Biochemist: The target is a DUF4251 domain-containing protein from an unclassified Pedobacter. Its site combines a methionine-rich helix with neighboring strands and loops, and the binder is a helical, 80-residue minibinder.

Target: MKKLLILSVLIFSSYFAFAQSGNTKMMEMLKKMQNNNGKIMLVIEGKTFSEKSSFFQTPKGKFVLSTNMATATNTFAIVLPKKESGNYPFSTDKKEATTFVTRSGMYEVKSGTIRLINSGGKISGTFTGKAQKFIGKSGNQKPQGDLIPFSGSFSGLTE

Starting binder: SEFFDFLKKSLNSIVDKLPEDKREKAKKRVRKLLKDIEEKNYSVKEAFKRIKKFLDSLPDDKDGSKAAFAFKLLLNIFSD

The predicted pose of the binder on its target:
């Protein structure tokens, strides 16, 4: 009886910890995403797009530099493996949520390099690469045209 | 919850970009989806799967399609 009760409490506690941990990490990420204390700028197809931005950690320990993807007119996200200063490749692929959505179109990043500067938790830097425009609705999108160069910068973010 | 409010605001914002003649039907679908998620206690993974399926079902619309794609991407980031 006592061993069965202890086991039941441990199983129940483990279930609550798992559920609460998942919610806590998501709420932490949501708070950071809505912080909007930084700025990101994208230049693509001869047009400049600027938005407030944030830098935050995902539940699985990756890092994201993004606009406020729920409310911003132009939605940019770059997913990174680390937060330390360095140069990192980035692209849209099956596991990565890197992409650019602007008033002019939706773009899949085919190749990119970001120069990340982390000075005491203050995040800034630049990025460049090649993207492909695509059209269509969610779930049925098709590439349009040739690869397009892009560049950008970001500053004023905190980890 | 704050997360549930975020989902509600985001989905309604996406639907509001649809053409007027399709907007009310989509709003009803959003209300039912959110009600199901809350009442049936779906896991985060199952809730996101259902939201992505809803987004993929929306009619093709220039602004609506961009917003739906961006939000689908955000859900992937939350899972990542």
């Amino acid at each position: 009886m006592k061993k069965l009760l202890i086991l039941s409490v441990l199983i129940f506690s483990s279930y609550f910890a798992f559920a609460q941990s998942g919610n806590t990490k998501m709420m932490e990420m949501l708070k950071k995403m809505q912080n909007n204390n930084g700025k990101i700028m994208l230049v693509i197809e001869g047009k400049t797009f600027s938005e407030k931005s944030s830098f935050f950690q995902t539940p699985k320990g990756k890092f994201v530099l993004s606009t406020n993807m729920a409310t911003a007119t132009n939605t940019f996200a770059i997913v990174l493996p680390k937060k330390e200063s360095g140069n990192y490749p980035f692209s849209t692929d099956k596991k990565e949520a890197t992409t650019f959505v602007t008033r002019s179109g939706m773009y899949e990043v085919k190749s990119g390099t970001i120069r990340l500067i982390n000075s005491g938790g203050k995040i800034s830097g630049t990025f460049t690469g090649k993207a492909q425009k695509f059209i269509g609705k969610s779930g049925n999108q098709k590439p349009q045209g040739d690869l397009i160069p892009f560049s950008g910068s970001f500053s004023g973010l905190t980890e | 919850s704050e997360f549930f409010d975020f989902l509600k605001k985001s989905l309604n914002s996406i639907v509001d970009k649809l053409p007027e003649d399709k907007r009310e039907k989509a709003k009803k679908r959003v209300r039912k989806l959110l009600k199901d998620i809350e009442e049936k206690n779906y896991s985060v993974k199952e809730a996101f799967k259902r939201i992505k399926k809803f987004l993929d079902s929306l009619p093709d619309d220039k602004d609506g399609s961009k917003a739906a794609f961006a939000f689908k991407l955000l859900l992937n980031i939350f899972s990542d």

Structural biologist: All structures and binding effects here are computed, and none has been tested experimentally. Each mutant is built on the running best and replaces it only if predicted to improve on it.

Biochemist: Take D80L. The binder's terminal Asp80 forms a salt bridge with target Lys62 and backbone hydrogen bonds with Thr58 and Lys60. Does the mutant bind more tightly or more loosely?

Structural biologist: More tightly, by prediction, so it becomes the running best. Leu80 keeps the backbone bonds and packs against target Thr58, Lys62 and Val79. Covering nonpolar surface apparently outweighs the salt bridge.

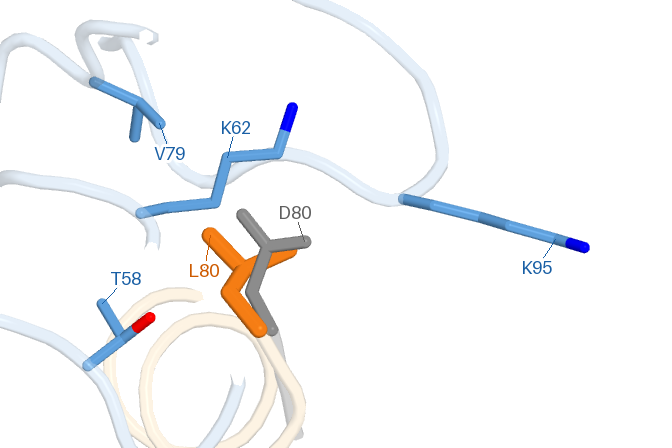
D80L near target Thr58, Lys62 and Val79, with the old side chain gray, the new one orange and target residues blue. In every panel, a dashed line is a polar contact in that particular model; only those that persist from model to model count as bonds in the text.

Biochemist: Any penalty from F6Y, E39I and D56F? Phe6 rests on target Leu30 and Ala70, Glu39 grazes Tyr15, and Asp56 hydrogen-bonds to the loop from Lys137 to Gly139.

Structural biologist: A large predicted penalty, and the binder cannot be placed reliably. Adding a hydroxyl at a greasy contact or removing a polar loop partner could each hurt, but their effects are inseparable here.

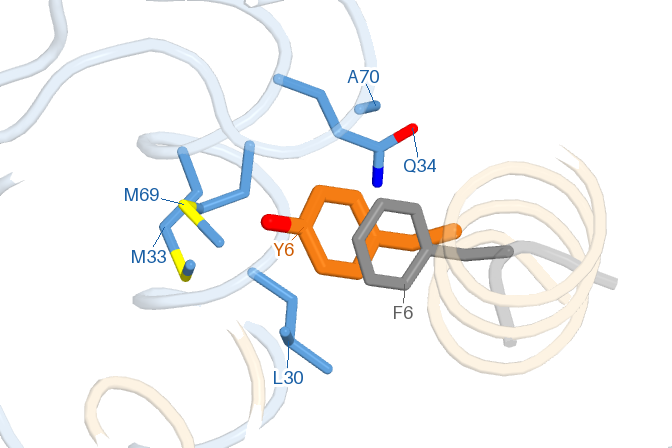
F6Y near target Leu30 and Ala70.

Biochemist: What consequence do L55V, F78V and L80V have? Leu55 skims target Ser138, Phe78 lies on Met26, Met29 and Leu30, and Leu80 covers Thr58, Lys62 and Val79.

Structural biologist: Predicted binding becomes much weaker. The binder shifts, Val55 has no lasting contact, Val78 trades target Leu30 for Met33, and Val80 only brushes Lys60. Valine may be too short for these surfaces.

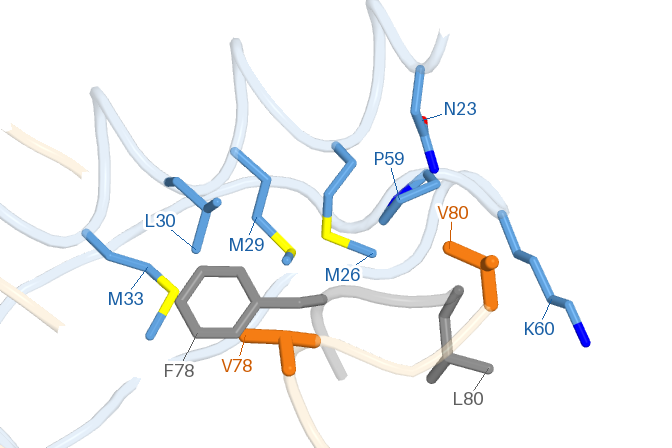
L80V and F78V near target Met26, Met29 and Lys60.

Biochemist: N41I with L80Y: tighter or looser? Asn41 contacts target Ser14 and Tyr15, hydrogen-bonding to the latter's backbone, and Leu80 sits against Thr58, Lys62 and Val79.

Structural biologist: Looser in the model. Tyr80 keeps leucine's partners, adds target Lys95 and Ala97, and hydrogen-bonds to Asp93, while Ile41 disengages. Either mutation could be responsible, so extra contacts alone guarantee nothing.

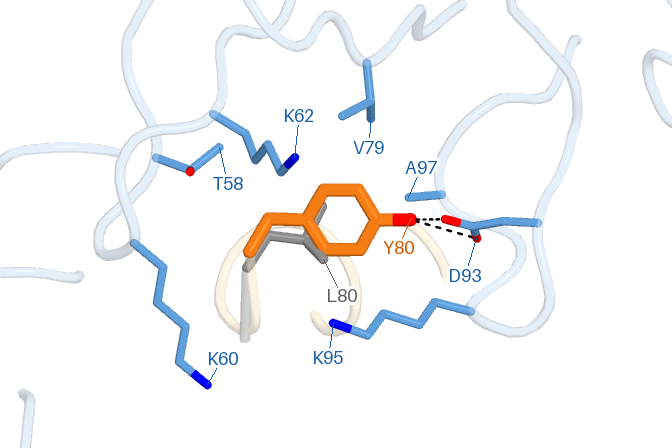
L80Y near target Lys62, Asp93 and Lys95.

Biochemist: Any penalty from F78L, where the ring meets Met26, Met29 and Leu30 on the target's helix?

Structural biologist: None; it's a predicted bonus, and we carry it forward. Leu78 keeps those partners, while binder Leu74 gains target Leu30 and binder Ser65 gains Lys137. A smaller, still hydrophobic side chain may let the helices settle together.

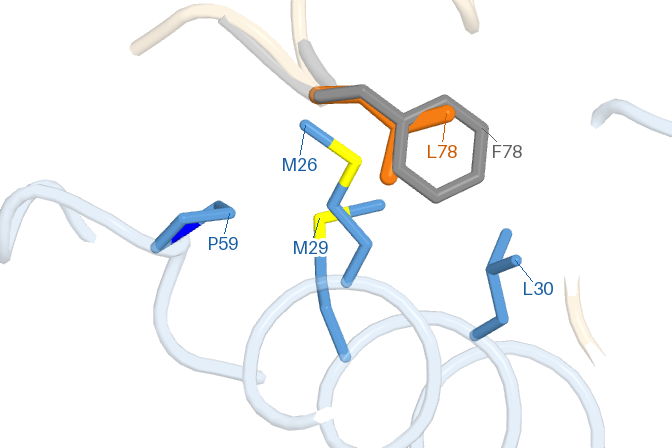
F78L near target Met26, Met29 and Leu30.

Biochemist: What follows from A70P, L78A and L80F? Binder Ala70 touches target Thr75, Leu78 meets the methionine-rich helix, and Leu80 lies by Thr58 and Val79.

Structural biologist: Much weaker computed binding, with no trustworthy pose. Proline tends to disrupt a helix, and alanine removes most of a packing side chain. Either could explain it, and Phe80 cannot be judged separately.

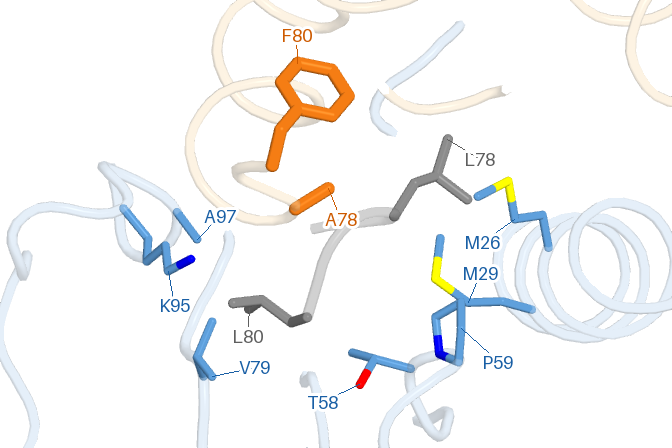
L80F and L78A near target Met26, Thr58 and Val79.

Biochemist: Does E2I with F3A tighten or loosen binding? Glu2 touches target Met27 and pairs with Lys31, while Phe3 spans Asn23, Met26, Met27 and Leu30.

Structural biologist: It is predicted to loosen it greatly. Ile2 retains Met27 without the salt bridge, Ala3 makes no stable contact, and binder Val44 and Phe48 lose target Met26. That hydrophobic cluster may need more bulk, though the lost charge could matter too.

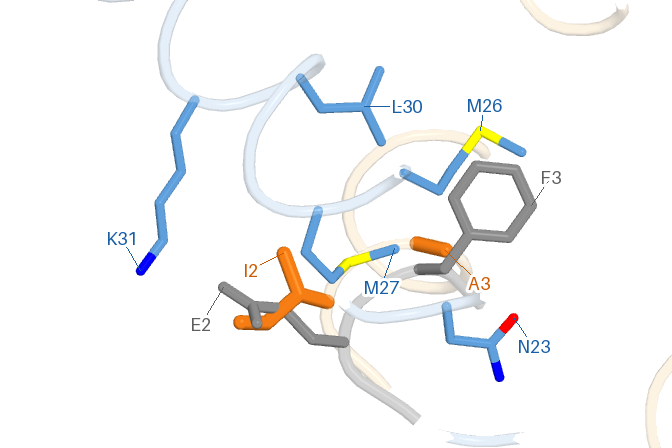
F3A and E2I near target Met26, Met27 and Lys31.

Biochemist: Any cost to V44M with L78W? Val44 contacts target Phe18 and Met26, and Leu78 contacts Met26, Met29 and Leu30.

Structural biologist: Yes, a heavy one in the model. Met44 loses its hold, Trp78 misses target Leu30, and the binder's first helix sheds contacts, including Glu2's salt bridge. Extra bulk plausibly wedges the helices apart.

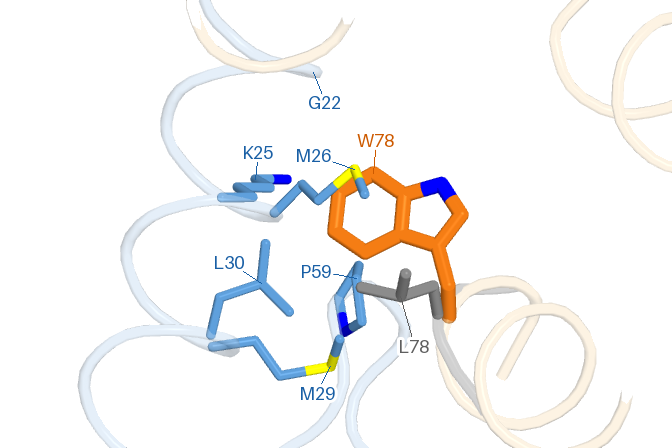
L78W near target Met26, Met29 and Leu30.

Biochemist: What do F3L and S10M do? Phe3 covers target Asn23, Met26, Met27 and Leu30, whereas Ser10 hardly reaches target Ala70.

Structural biologist: Predicted binding becomes stronger, and both join the running best. Leu3 keeps Asn23 and Met27, and Met10 packs against that alanine. The gain could come from a neater fit, added nonpolar contact, or both.

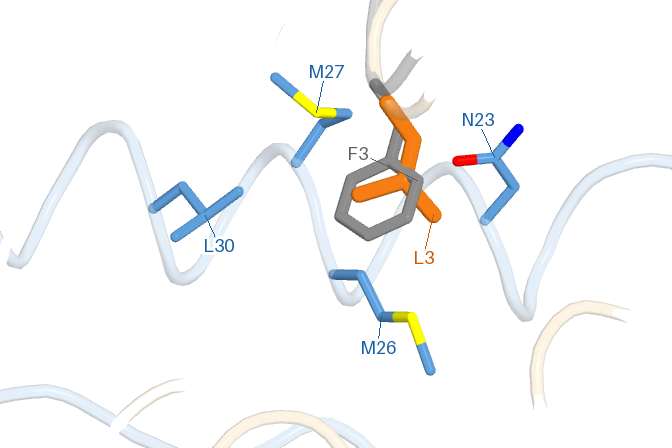
F3L near target Asn23 and Met27.

Biochemist: Is N76G tighter or looser? Asn76 only grazes target Lys95.

Structural biologist: Neither; it is expected to bind about as well, so asparagine stays. Gly76 has no persistent partner, suggesting that the original contact contributes little.

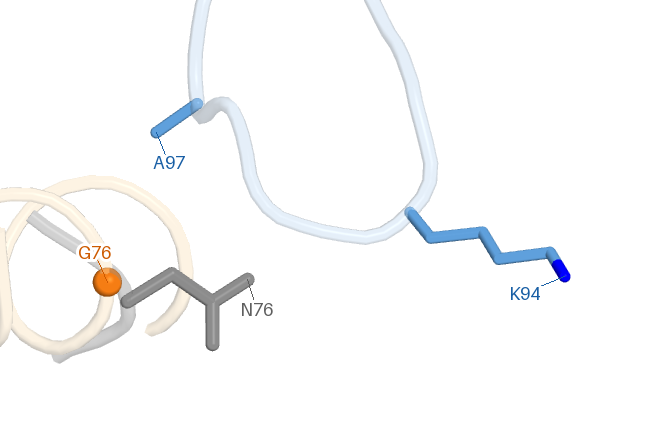
N76G near target Lys94 and Ala97.

Biochemist: Any penalty from V44M alone, with Val44 resting on target Met26?

Structural biologist: None predicted, and no bonus either, so we keep valine. Met44 merely brushes target Asn23. This tolerance points toward Trp78 as the trouble in the earlier pair, although the surrounding binder has since changed.

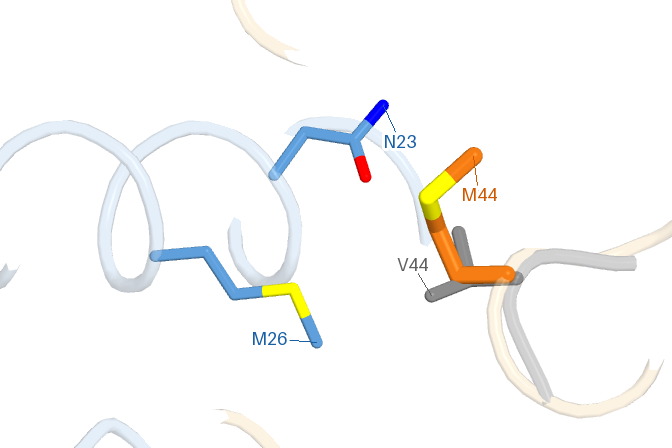
V44M near target Asn23 and Met26.

Biochemist: What about K66T, F69T and S79Y? Lys66 packs on target Val101 and Met106 and hydrogen-bonds to the backbone of Thr102 and Arg103. Phe69 covers Thr99, Val101, Met106, Phe134 and Gln141, and Ser79 skims Lys60.

Structural biologist: Predicted binding is essentially unchanged, and the mutant is set aside. Thr66 keeps only target Val101, Thr69 only Met106, and Tyr79 reaches Met26. The tyrosine might compensate, but the contacts don't readily explain such tolerance.

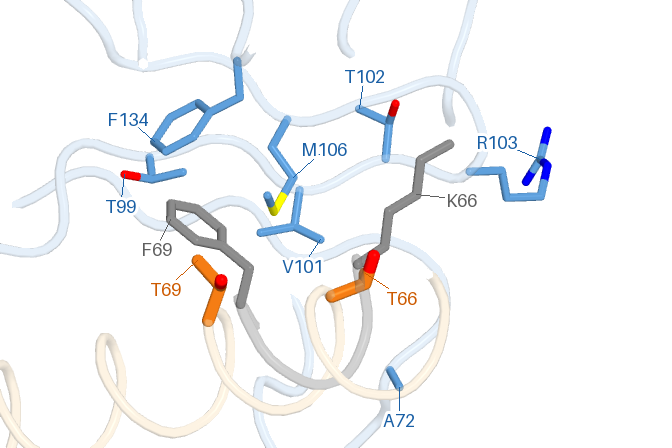
F69T and K66T near target Val101, Met106 and Phe134.

Biochemist: M10F, N41G and I77L: tighter or looser? Met10 touches target Ala70, Asn41 now has no regular partner, and Ile77 sits among target Met29, Val64 and Met69.

Structural biologist: Far looser, the model says. Phe10 keeps its partner, Gly41's backbone hydrogen-bonds to target Tyr15, Leu77 loses Met29, and binder Asp56 loses its bond to Ser138. These modest changes don't identify a cause.

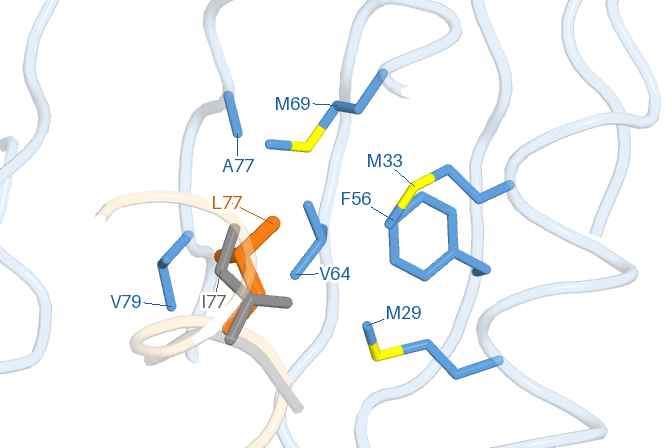
I77L near target Met29, Val64 and Met69.

Biochemist: Any penalty from L3Y, D56S and L78K? Leu3 meets target Asn23 and Met27, Asp56 holds the Ser138 loop, and Leu78 lies against Met26, Met29 and Leu30.

Structural biologist: A severe predicted one, with the binder's placement uncertain. Burying lysine's charge among methionines is probably costly, though the other mutations may contribute.

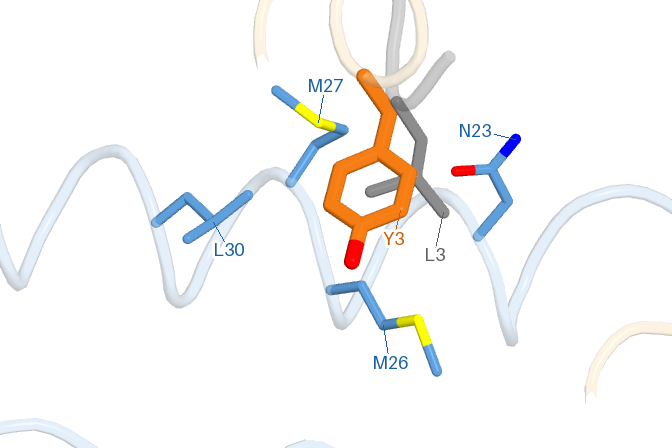
L3Y near target Asn23, Met26 and Met27.

Biochemist: What consequence do L3Q and D60H have? Leu3 packs on target Asn23 and Met27, and Asp60 on Lys137.

Structural biologist: Modeled binding becomes much weaker. Gln3 and His60 make only glancing contacts, and binder Leu74 loses target Leu30. An amide likely suits the greasy helix poorly, and histidine gives up a negative charge beside a lysine.

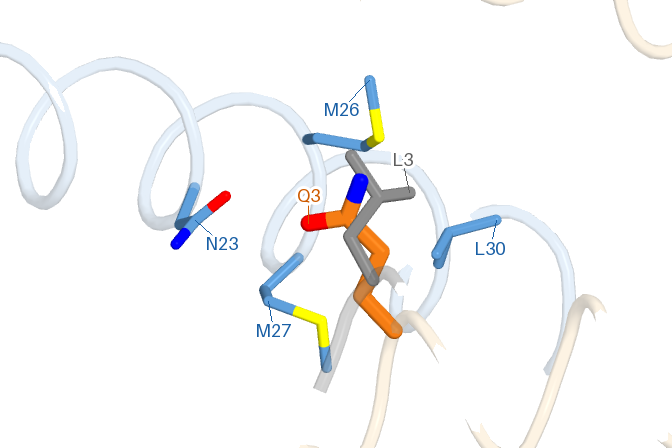
L3Q near target Asn23, Met26 and Met27.

Biochemist: Are L3N, D56S and P59D together tighter or looser? Leu3 contacts target Asn23 and Met27, Asp56 hydrogen-bonds to Lys137 and Ser138, and Pro59 brushes Lys137.

Structural biologist: Much looser, by prediction. The binder moves, with Asn3 touching target Leu30 and hydrogen-bonding to Gln34. Ser56 and Asp59 find no stable partners, and binder Leu58 and Asp60 release Lys137. The new bond apparently cannot replace the hold on that loop.

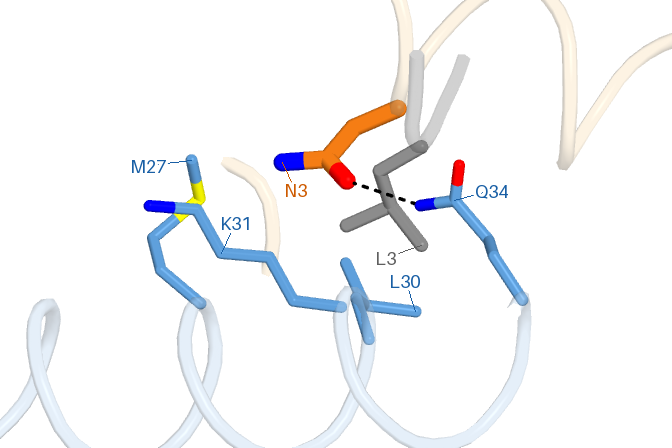
L3N near target Leu30 and Gln34.

Biochemist: Any penalty from K66W? Lys66 lies on target Val101 and Met106 and bonds to the backbone of Thr102 and Arg103.

Structural biologist: Neither penalty nor bonus is predicted, so lysine remains. Trp66 packs against the same residues without the hydrogen bonds, perhaps an even exchange of polar contact for covered surface.

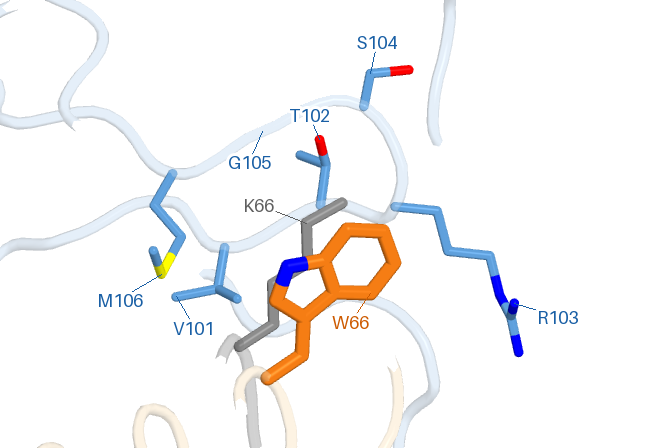
K66W near target Val101, Thr102, Arg103 and Met106.

Biochemist: What comes of S65N, F69M and I77L? Ser65 skims target Lys137, Phe69 covers the patch around Met106 and Phe134, and Ile77 touches target Met29, Val64 and Met69.

Structural biologist: Computed binding becomes stronger, making this the running best. Asn65 hydrogen-bonds to the backbone of target Gly136. Binder Met69 keeps the ring's partners and adds Ser138, while Leu77 trades target Met69 for Ala77. The new bond and methionine's flexibility may help, but no mutation earns sole credit. Evidently I77L can be accommodated, despite its earlier showing.

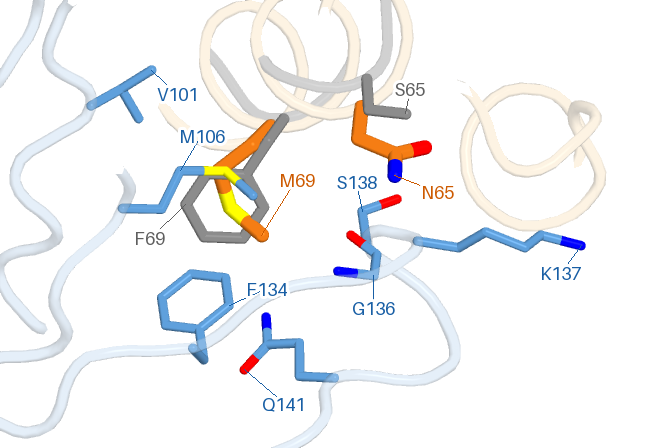
F69M and S65N near target Met106, Phe134 and Gly136.

Biochemist: Does A70T bind more tightly or more loosely? Binder Ala70 lightly touches target Met69 and Thr75.

Structural biologist: About equally in the prediction, so alanine stays. Thr70 packs against both and hydrogen-bonds to Thr75. That gain may be offset by stripping water from the hydroxyl, or by threonine's weaker preference for helices.

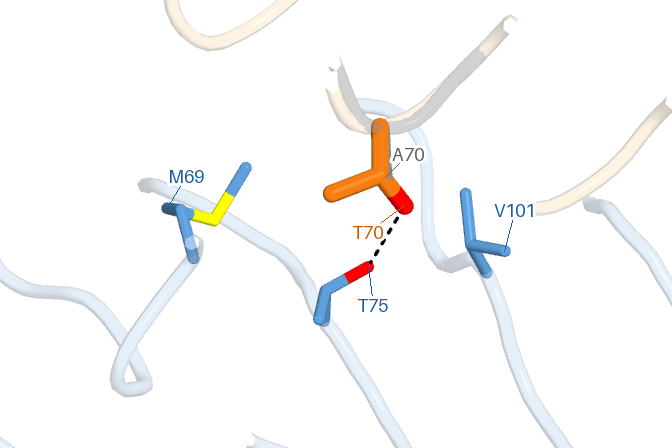
A70T near target Met69 and Thr75.

Biochemist: Which design is best overall?

Structural biologist: The one carrying F3L, S10M, S65N, F69M, I77L, F78L and D80L. It is predicted to bind far better than the starting binder, with a confidently modeled interface.

Final binder: SELFDFLKKMLNSIVDKLPEDKREKAKKRVRKLLKDIEEKNYSVKEAFKRIKKFLDSLPDDKDGNKAAMAFKLLLNLLSL

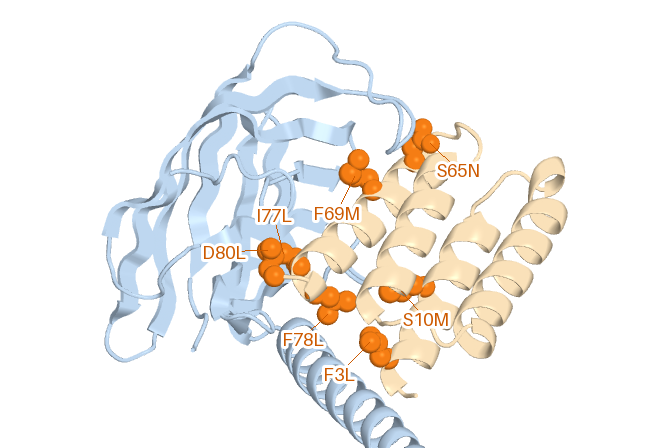
The final complex, with the target pale blue, the binder pale orange and side chains that differ from the start as orange spheres.

Biochemist: So what does this target want from a binder?

Structural biologist: The predictions favor medium-sized hydrophobic side chains against its methionine-rich helix and adjoining strands. Binder Leu3, Leu74, Leu77 and Leu78 supply them, supported by Phe6, Phe48 and Leu73, with Leu80 reaching target Val79. The leucines at 78 and 80 have the clearest evidence, since each helps on its own.

Around the target's Gly136 to Gly139 loop, the favored design is polar, with hydrogen bonds from binder Asp56, Asn65 and the Leu58 backbone, and Asp60 beside Lys137. Binder Met69 covers the nearby nonpolar patch, while positions 44, 66 and 76 tolerate the replacements seen without predicted gain.

The models argue against tiny or polar residues at binder position 3, and small, very bulky or charged ones at 78. They also discourage replacing Asp56 or putting proline in the last helix. Those cautions come from combined mutations, so they are less certain.